# Designing a minibinder against Altered inheritance of mitochondria protein 41

The target was Altered inheritance of mitochondria protein 41, mitochondrial, from Pyrenophora tritici-repentis.

Target sequence: SSTSTPENVVLPRLQADLKNAMRSKNKPALNTIRAIQAEIINASKTAKPITTDSALYSLIQKQIKSSSASIEEFRNAKREDLVEKEQAQLDVLQGYSGEIPTVGESEIDELVKSALEGLEEGKRSAGHVMGRVMSSIKGRAVDSEYVSKKIQEVVGAK

Starting binder: PPYPPEEQYRLERLRAELVAELLEKAARHGSPTIRQLARELAEHYRKNPPEPDVEPVLDFFKAL

Predicted complex (target, then binder):
């Protein structure tokens, strides 16, 4: 397994990006960064603070989903002015999402296969496989949909 | 030193139910695929008490 944790890339740059957005009067970036920072502050008051790009990636994905849903609502209400504004903010979120390295599909495939093969046949459950896979990733960002589908595919295939 | 056998069994069942409930709650904002996985895991743990080191599984769902 890896002997190091990937360094954060996006999380430590947010404040500088905020200052750049203010200087360039880039309102979509400004609004988006402020929303992210607000959620980071909120999370710091819970048992699960956002202190890694992996946790930040999850937050950004939630905001992308929410923003996409808002766009559909605005479009259905024929408020194209609001669609345009929301789309500009969604673009910023998607940019940040793309800067966070994720564990690739081939690496996930190998980790799932290795986890399954390392377990006794009677202990090849989704829980044990997922536990081993998540431990091997060591806090790196990952496509949770892909991980879930791969584990269910492999465990269900017996 | 462990509790008497019947008390041990009761505590294991309680823990299993609490872990299953946590998985379902943590996954409620996840996709249909992720919610289905959480339901499958919850059903399993309700029938088979989870191992003491279930934390990596819980952490996956808490990060969602």
């Amino acid at each position: 397994s890896s002997t190091s944790t990937p360094e954060n890339v996006v999380l430590p740059r947010l404040q500088a990006d905020l200052k750049n957005a203010m200087r360039s009067k880039n309102k979509p970036a400004l609004n988006t960064i402020r929303a992210i920072q607000a959620e980071i502050i909120n999370a710091s008051k819970t048992a699960k603070p956002i202190t890694t790009d992996s946790a930040l990636y999850s937050l950004i994905q939630k905001q992308i989903k929410s923003s996409s849903a808002s766009i559909e609502e605005f479009r259905n209400a024929k408020r194209e002015d609001l669609v345009e504004k929301e789309q500009a903010q969604l673009d910023v979120l998607q940019g940040y999402s793309g800067e966070i390295p994720t564990v690739g599909e081939s690496e996930i495939d190998e980790l799932v296969k290795s986890a399954l093969e390392g377990l006794e046949e009677g202990k090849r459950s989704a829980g044990h496989v997922m536990g081993r896979v998540m431990s091997s990733i060591k806090g790196r960002a990952v496509d949770s949909e892909y991980v879930s589908k791969k584990i269910q595919e492999v465990v269900g295939a017996k | 030193p462990p509790y008497p056998p019947e008390e041990q069994y009761r505590l294991e069942r309680l823990r299993a139910e609490l872990v299953a409930e946590l998985l379902e709650k943590a996954a409620r904002h996840g996709s249909p695929t992720i919610r289905q996985l959480a339901r499958e895991l919850a059903e399993h743990y309700r029938k088979n008490p989870p191992e003491p080191d279930v934390e990596p599984v819980l952490d996956f769902f808490k990060a969602l």

All structures and outcomes here came from computation, not from experiment.

Design 1. Binder Thr33, which lay against target Ser148 and Lys149, became Glu, and binder Asp59, salt-bridged to target Lys48, became Asn. The predicted call: worse, so the starting binder remained the working design. No reliable bound structure emerged. Removing the charge facing Lys48, or adding an acid near target Glu145, may have been responsible.

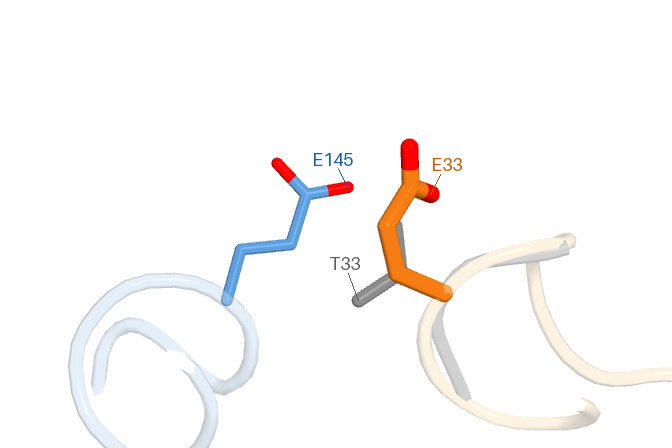
Thr33 to Glu beside target Glu145, with the old side chain gray, the new one orange and target residues blue. Here and below, any dashes link polar atoms that lie close in one sampled model; a bond that most other predictions lack is treated as absent in the text.

Design 2. The binder was altered by Thr33 to Ser, beside target Ser148 and Lys149, and Lys62 to Glu, where the lysine had touched target Lys48. Its predicted grip tightened, and this became the working design. Ser33 hydrogen-bonded to target Ser148 and Gln152, while Glu62 replaced a like-charge pairing with a salt bridge to Lys48. Either could explain the gain.

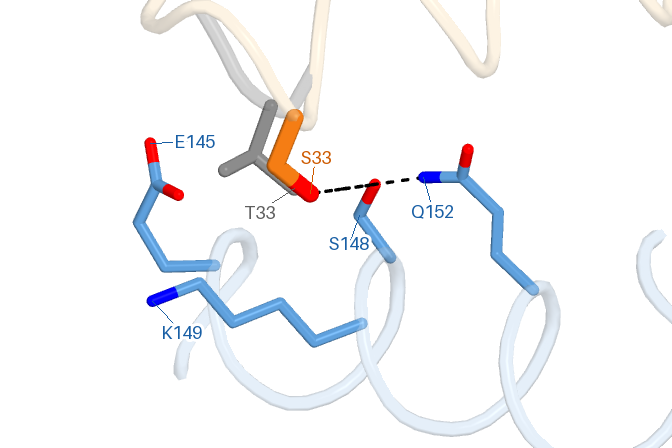
Thr33 to Ser among target Glu145, Ser148, Lys149 and Gln152.

Design 3. Binder Phe60, nestled against target Met130, Met134, Ser144 and Val147, became Ala, and binder Glu62, paired with target Lys48, returned to Lys. The predicted interface was far worse than the working design's, and both mutations were dropped. The binder could not be placed reliably, plausibly because alanine left a hydrophobic patch uncovered just as a salt bridge was removed.

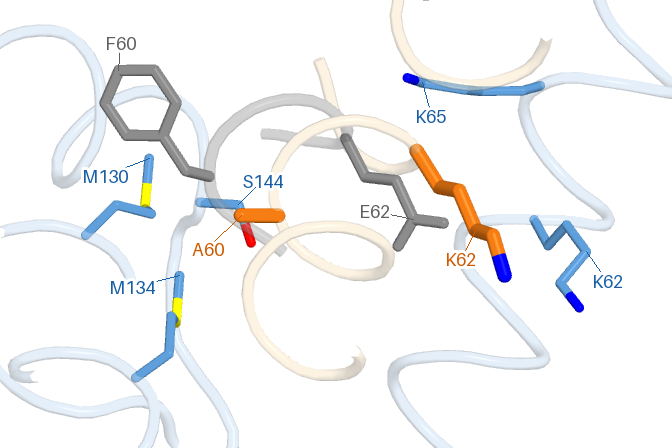
Phe60 to Ala and Glu62 to Lys, with target Lys62, Lys65, Met130, Met134 and Ser144.

Design 4. Binder Ser33, hydrogen-bonded to target Ser148 and Gln152, returned to Thr, while Asp59 to Asn and Glu62 to Lys changed both partners of target Lys48. So, this variant versus the working design: it was predicted to bind more weakly, and was set aside. Thr33 bonded to target Glu145 instead, and both salt bridges vanished. New hydrogen bonds elsewhere apparently did not compensate.

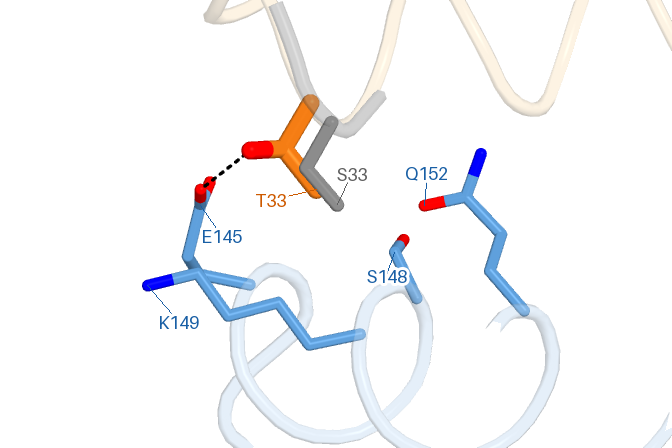
Ser33 to Thr among target Glu145, Ser148, Lys149 and Gln152.

Design 5. Tyr9 to Glu and Glu51 to Gly changed binder residues with no lasting target contact, and Ala63 to Gly changed one that only grazed target Ser58 and Lys62. The predicted call: better, and all three entered the working design. Their contacts were unchanged and did not explain the gain.

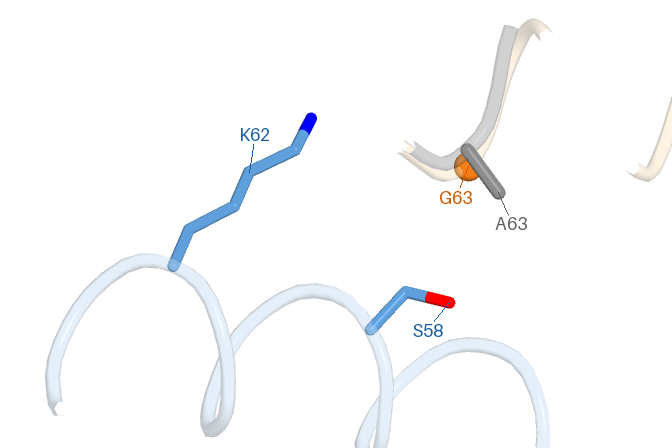
Ala63 to Gly near target Ser58 and Lys62.

Design 6. The binder was altered by Pro56 to Leu, Asp59 to Glu and Leu64 to Asp. Pro56 had rested on target Met134, Ser135 and Lys138, Asp59 had paired with target Lys48, and Leu64 had made a backbone hydrogen bond with target Lys62. The modelled grip stayed about as it was, so none was kept. Leu56 still met Met134 and Lys138, Glu59 preserved the salt bridge, and Asp64 paired with target Lys65, suggesting an even exchange.

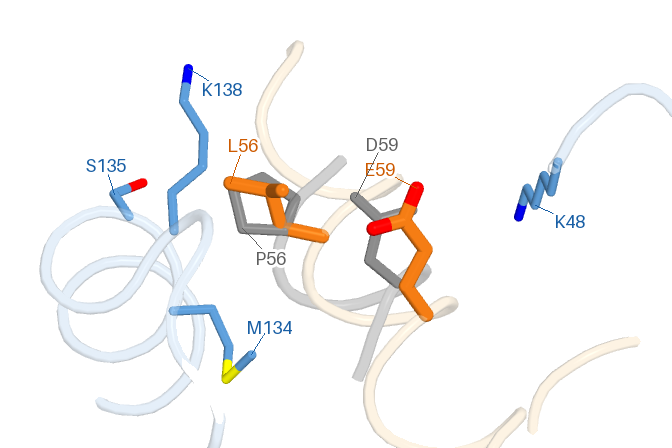
Pro56 to Leu and Asp59 to Glu, with target Lys48, Met134, Ser135 and Lys138.

Design 7. Binder Ser33, hydrogen-bonded to target Ser148 and Gln152, became Val; binder Gln36, lying against Gln152, became Arg; and binder Asp59, paired with target Lys48, became Asn. The computed interface was worse than that of the working design, which stood. Arg36 bonded to Gln152, but Val33 had no hydroxyl to offer and Asn59 scarcely reached Lys48. Those losses probably outweighed the new bond.

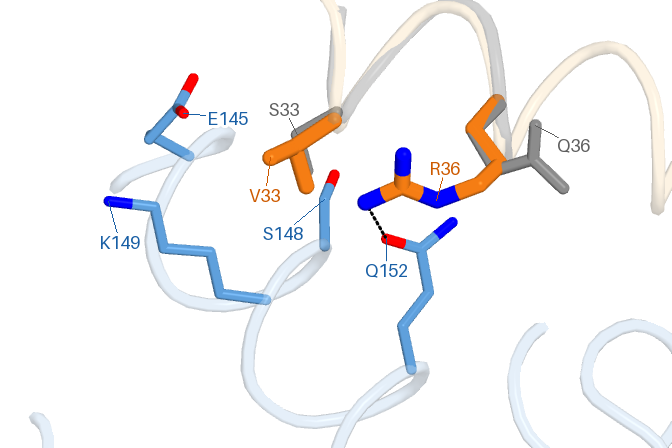
Ser33 to Val and Gln36 to Arg, with target Glu145, Ser148, Lys149 and Gln152.

Design 8. Binder Ser31, hydrogen-bonded to target Glu145, became His, and binder Asp53, which brushed target Ser135, became Asn. So, this variant versus the working design: predicted binding was about equal, and nothing was carried forward. His31 merely leaned on Glu145, and binder Ser33 lost hydrogen bonds, perhaps offset by a new one between binder His29 and target Lys65.

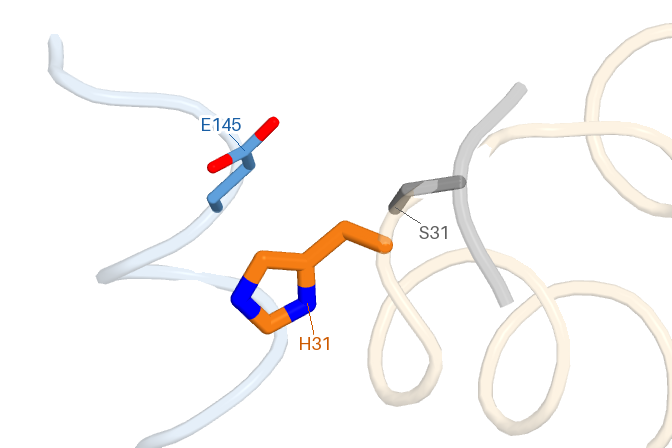
Ser31 to His beside target Glu145.

Design 9. Leu41 to Met, Val57 to Leu and Phe60 to Asp changed binder residues gathered around target Met130. Leu41 also touched target Gly127, Val57 target Met134, and Phe60 target Met134, Val142, Ser144 and Val147. The predicted call: far worse, and all were discarded. No dependable complex emerged. Burying aspartate's charge against hydrophobic side chains was the likeliest cause, although that mutation was not tested alone.

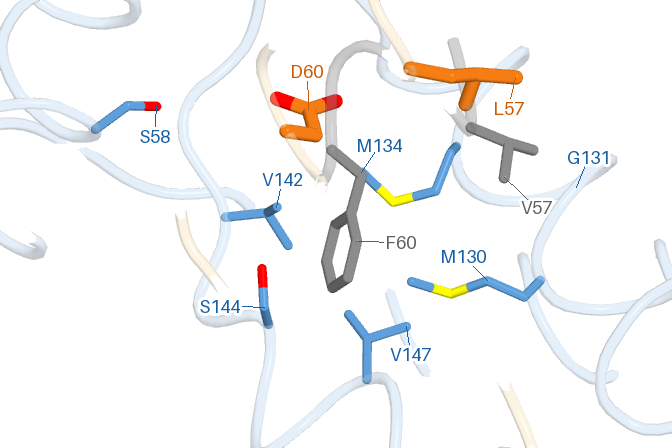
Phe60 to Asp and Val57 to Leu, with target Met130, Met134, Val142, Ser144 and Val147.

Design 10. The binder was altered by Phe60 to Asp, on the target's Met130 and Met134 patch, and Leu64 to Tyr, at the backbone hydrogen bond with target Lys62. Its predicted grip loosened greatly, and the working design stood. The binder's placement was again uncertain, this time with Leu41 and Val57 intact, which strengthened the inference that the aromatic ring at position 60 mattered.

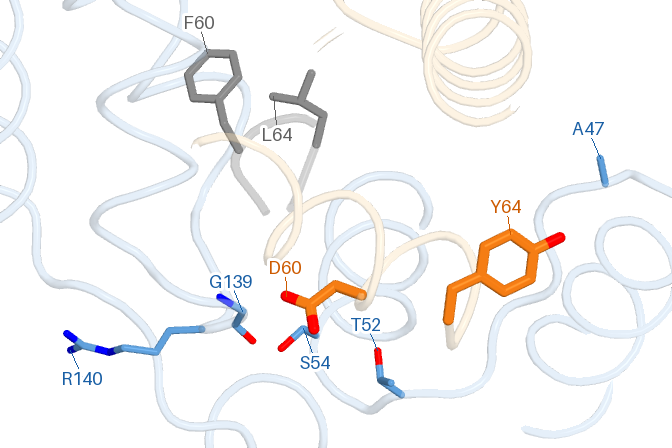
Phe60 to Asp and Leu64 to Tyr, with target Ala47, Thr52, Ser54, Gly139 and Arg140.

Design 11. Binder Ser31, bonded to target Glu145, became Asn; binder Pro56, on target Met134, Ser135 and Lys138, became His; and binder Gly63, grazing target Ser58 and Lys62, became Tyr. The predicted interface roughly equalled the working design's, so none was adopted. Tyr63 hydrogen-bonded to the backbone of target Lys48 and lay against target Ile50 and Ser58, while His56 retained Met134 and Lys138. Hydrogen bonds lost at binder positions 31 and 64 may have cancelled any benefit.

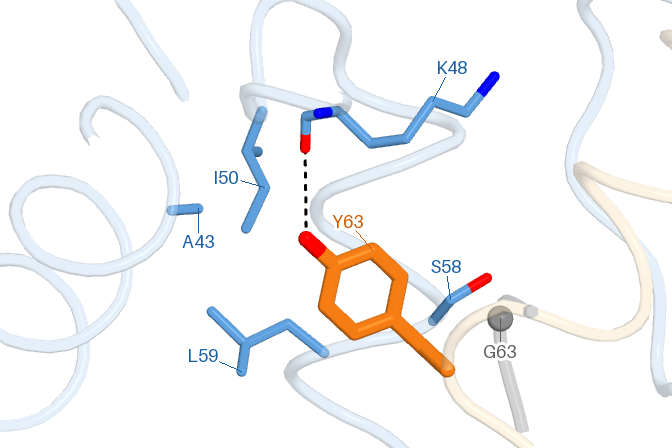
Gly63 to Tyr among target Ala43, Lys48, Ile50, Ser58 and Leu59.

Design 12. Binder Ser33, bonded to target Ser148 and Gln152, became Leu; binder Ile34, against target Ser144, became Lys; and binder Leu41, against target Gly127 and Met130, became Gly. So, this variant versus the working design: it was expected to bind far more weakly, and was rejected. No trustworthy arrangement was found. The missing hydroxyl, a partly buried charge and glycine's tendency to destabilize helices could each have contributed.

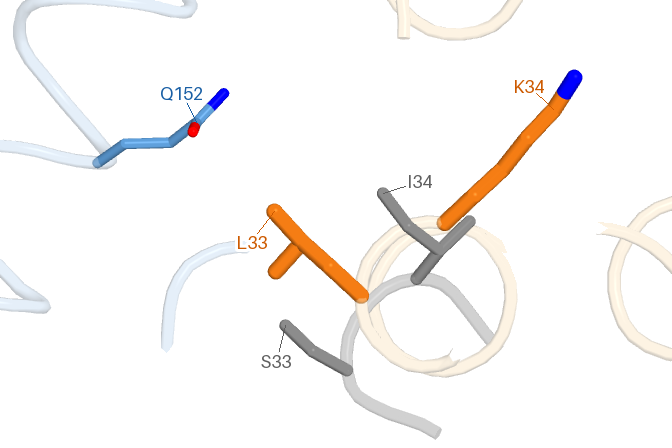
Ser33 to Leu and Ile34 to Lys, with target Gln152.

Design 13. Val19 to Ile and Glu43 to Ala changed binder residues without persistent target contacts, and Gly63 to Ala changed one that skimmed target Ser58 and Lys62. The predicted call: no real difference, and the working design stayed. The new residues engaged the target no more than the old, hinting that Gly63 alone had not driven the gain in design 5.

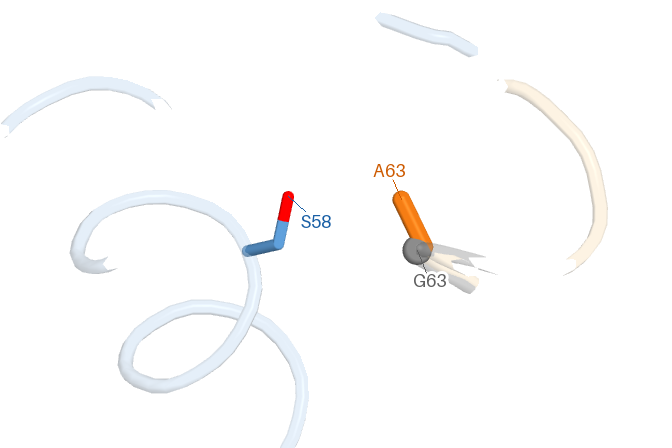
Gly63 to Ala near target Ser58.

Design 14. The binder was altered by Gln36 to Thr, His44 to Asn and Glu62 to Asp. Gln36 had touched target Gln152, His44 had bonded to target Ser125 and rested on target Gly127 and His128, and Glu62 had paired with target Lys48. The computed grip was essentially unchanged, and none was retained. Asp62 kept the salt bridge, while Thr36 hardly reached Gln152 and Asn44 lost steady contact, suggesting that those two contacts were dispensable here.

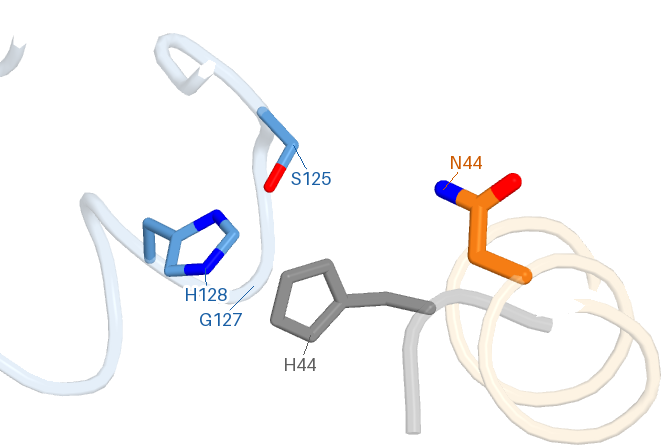
His44 to Asn, with target Ser125, Gly127 and His128.

Design 15. Binder Leu22, without a stable target contact, became Ala; binder Gln36, against target Gln152, became Lys; and binder Glu40, just brushing target Ala126 and Gln152, became Gln. The predicted interface was better than the working design's, and all three were kept. Lys36 still touched Gln152, while Gln40 and binder Leu41 settled against Ala126. A neutral amide may have been easier to bury there than an acid, though no mutation was isolated.

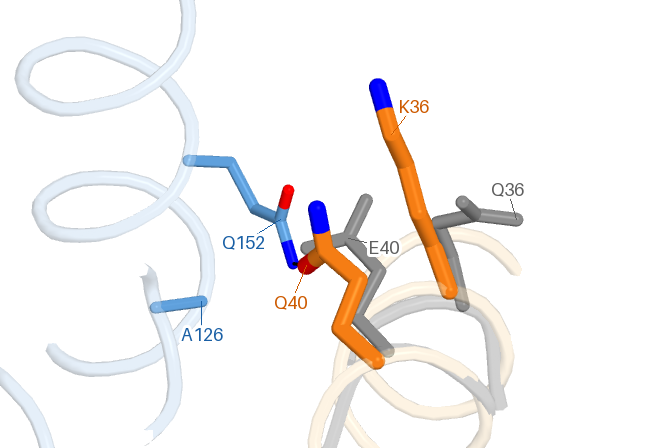
Glu40 to Gln and Gln36 to Lys, with target Ala126 and Gln152.

Design 15 was the best overall, with a confidently modelled interface predicted to be far better than the starting one. It carried Tyr9 to Glu, Leu22 to Ala, Thr33 to Ser, Gln36 to Lys, Glu40 to Gln, Glu51 to Gly, Lys62 to Glu and Ala63 to Gly.

Final binder: PPYPPEEQERLERLRAELVAEALEKAARHGSPSIRKLARQLAEHYRKNPPGPDVEPVLDFFEGL

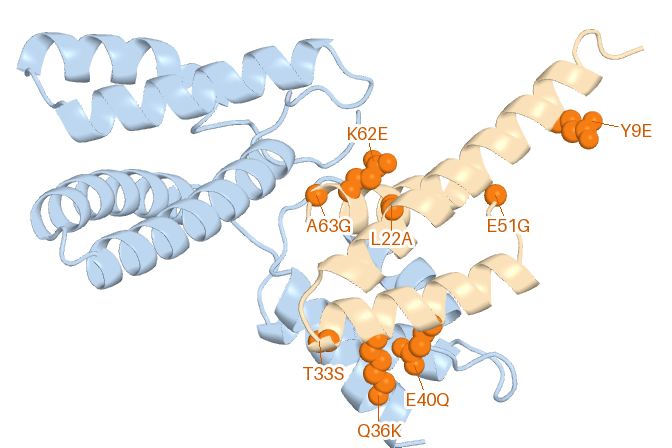
The final complex, with the target pale blue, the binder pale orange and side chains that differ from the start as orange spheres.

The predictions favored a hydrophobic core, with binder Phe60 covering target Met130, Met134 and Val147, supported by binder Leu37, Leu41 and Val57. Around it they favored a small hydrogen-bonding serine at binder position 33, facing target Ser148, and acids at binder positions 59 and 62, facing target Lys48, where either Asp or Glu made the salt bridge. Neutral Gln40 and long Lys36 on the binder appeared to suit target Ala126 and Gln152, while binder positions 31, 44, 56 and 63 tolerated the substitutions tried.

The predictions disfavored designs that put a small or charged residue at binder position 60, removed the charge at 59, replaced Ser33 with something larger, or combined lysine at 34 with glycine at 41. Because mutations always came in groups, each of these preferences remained an inference.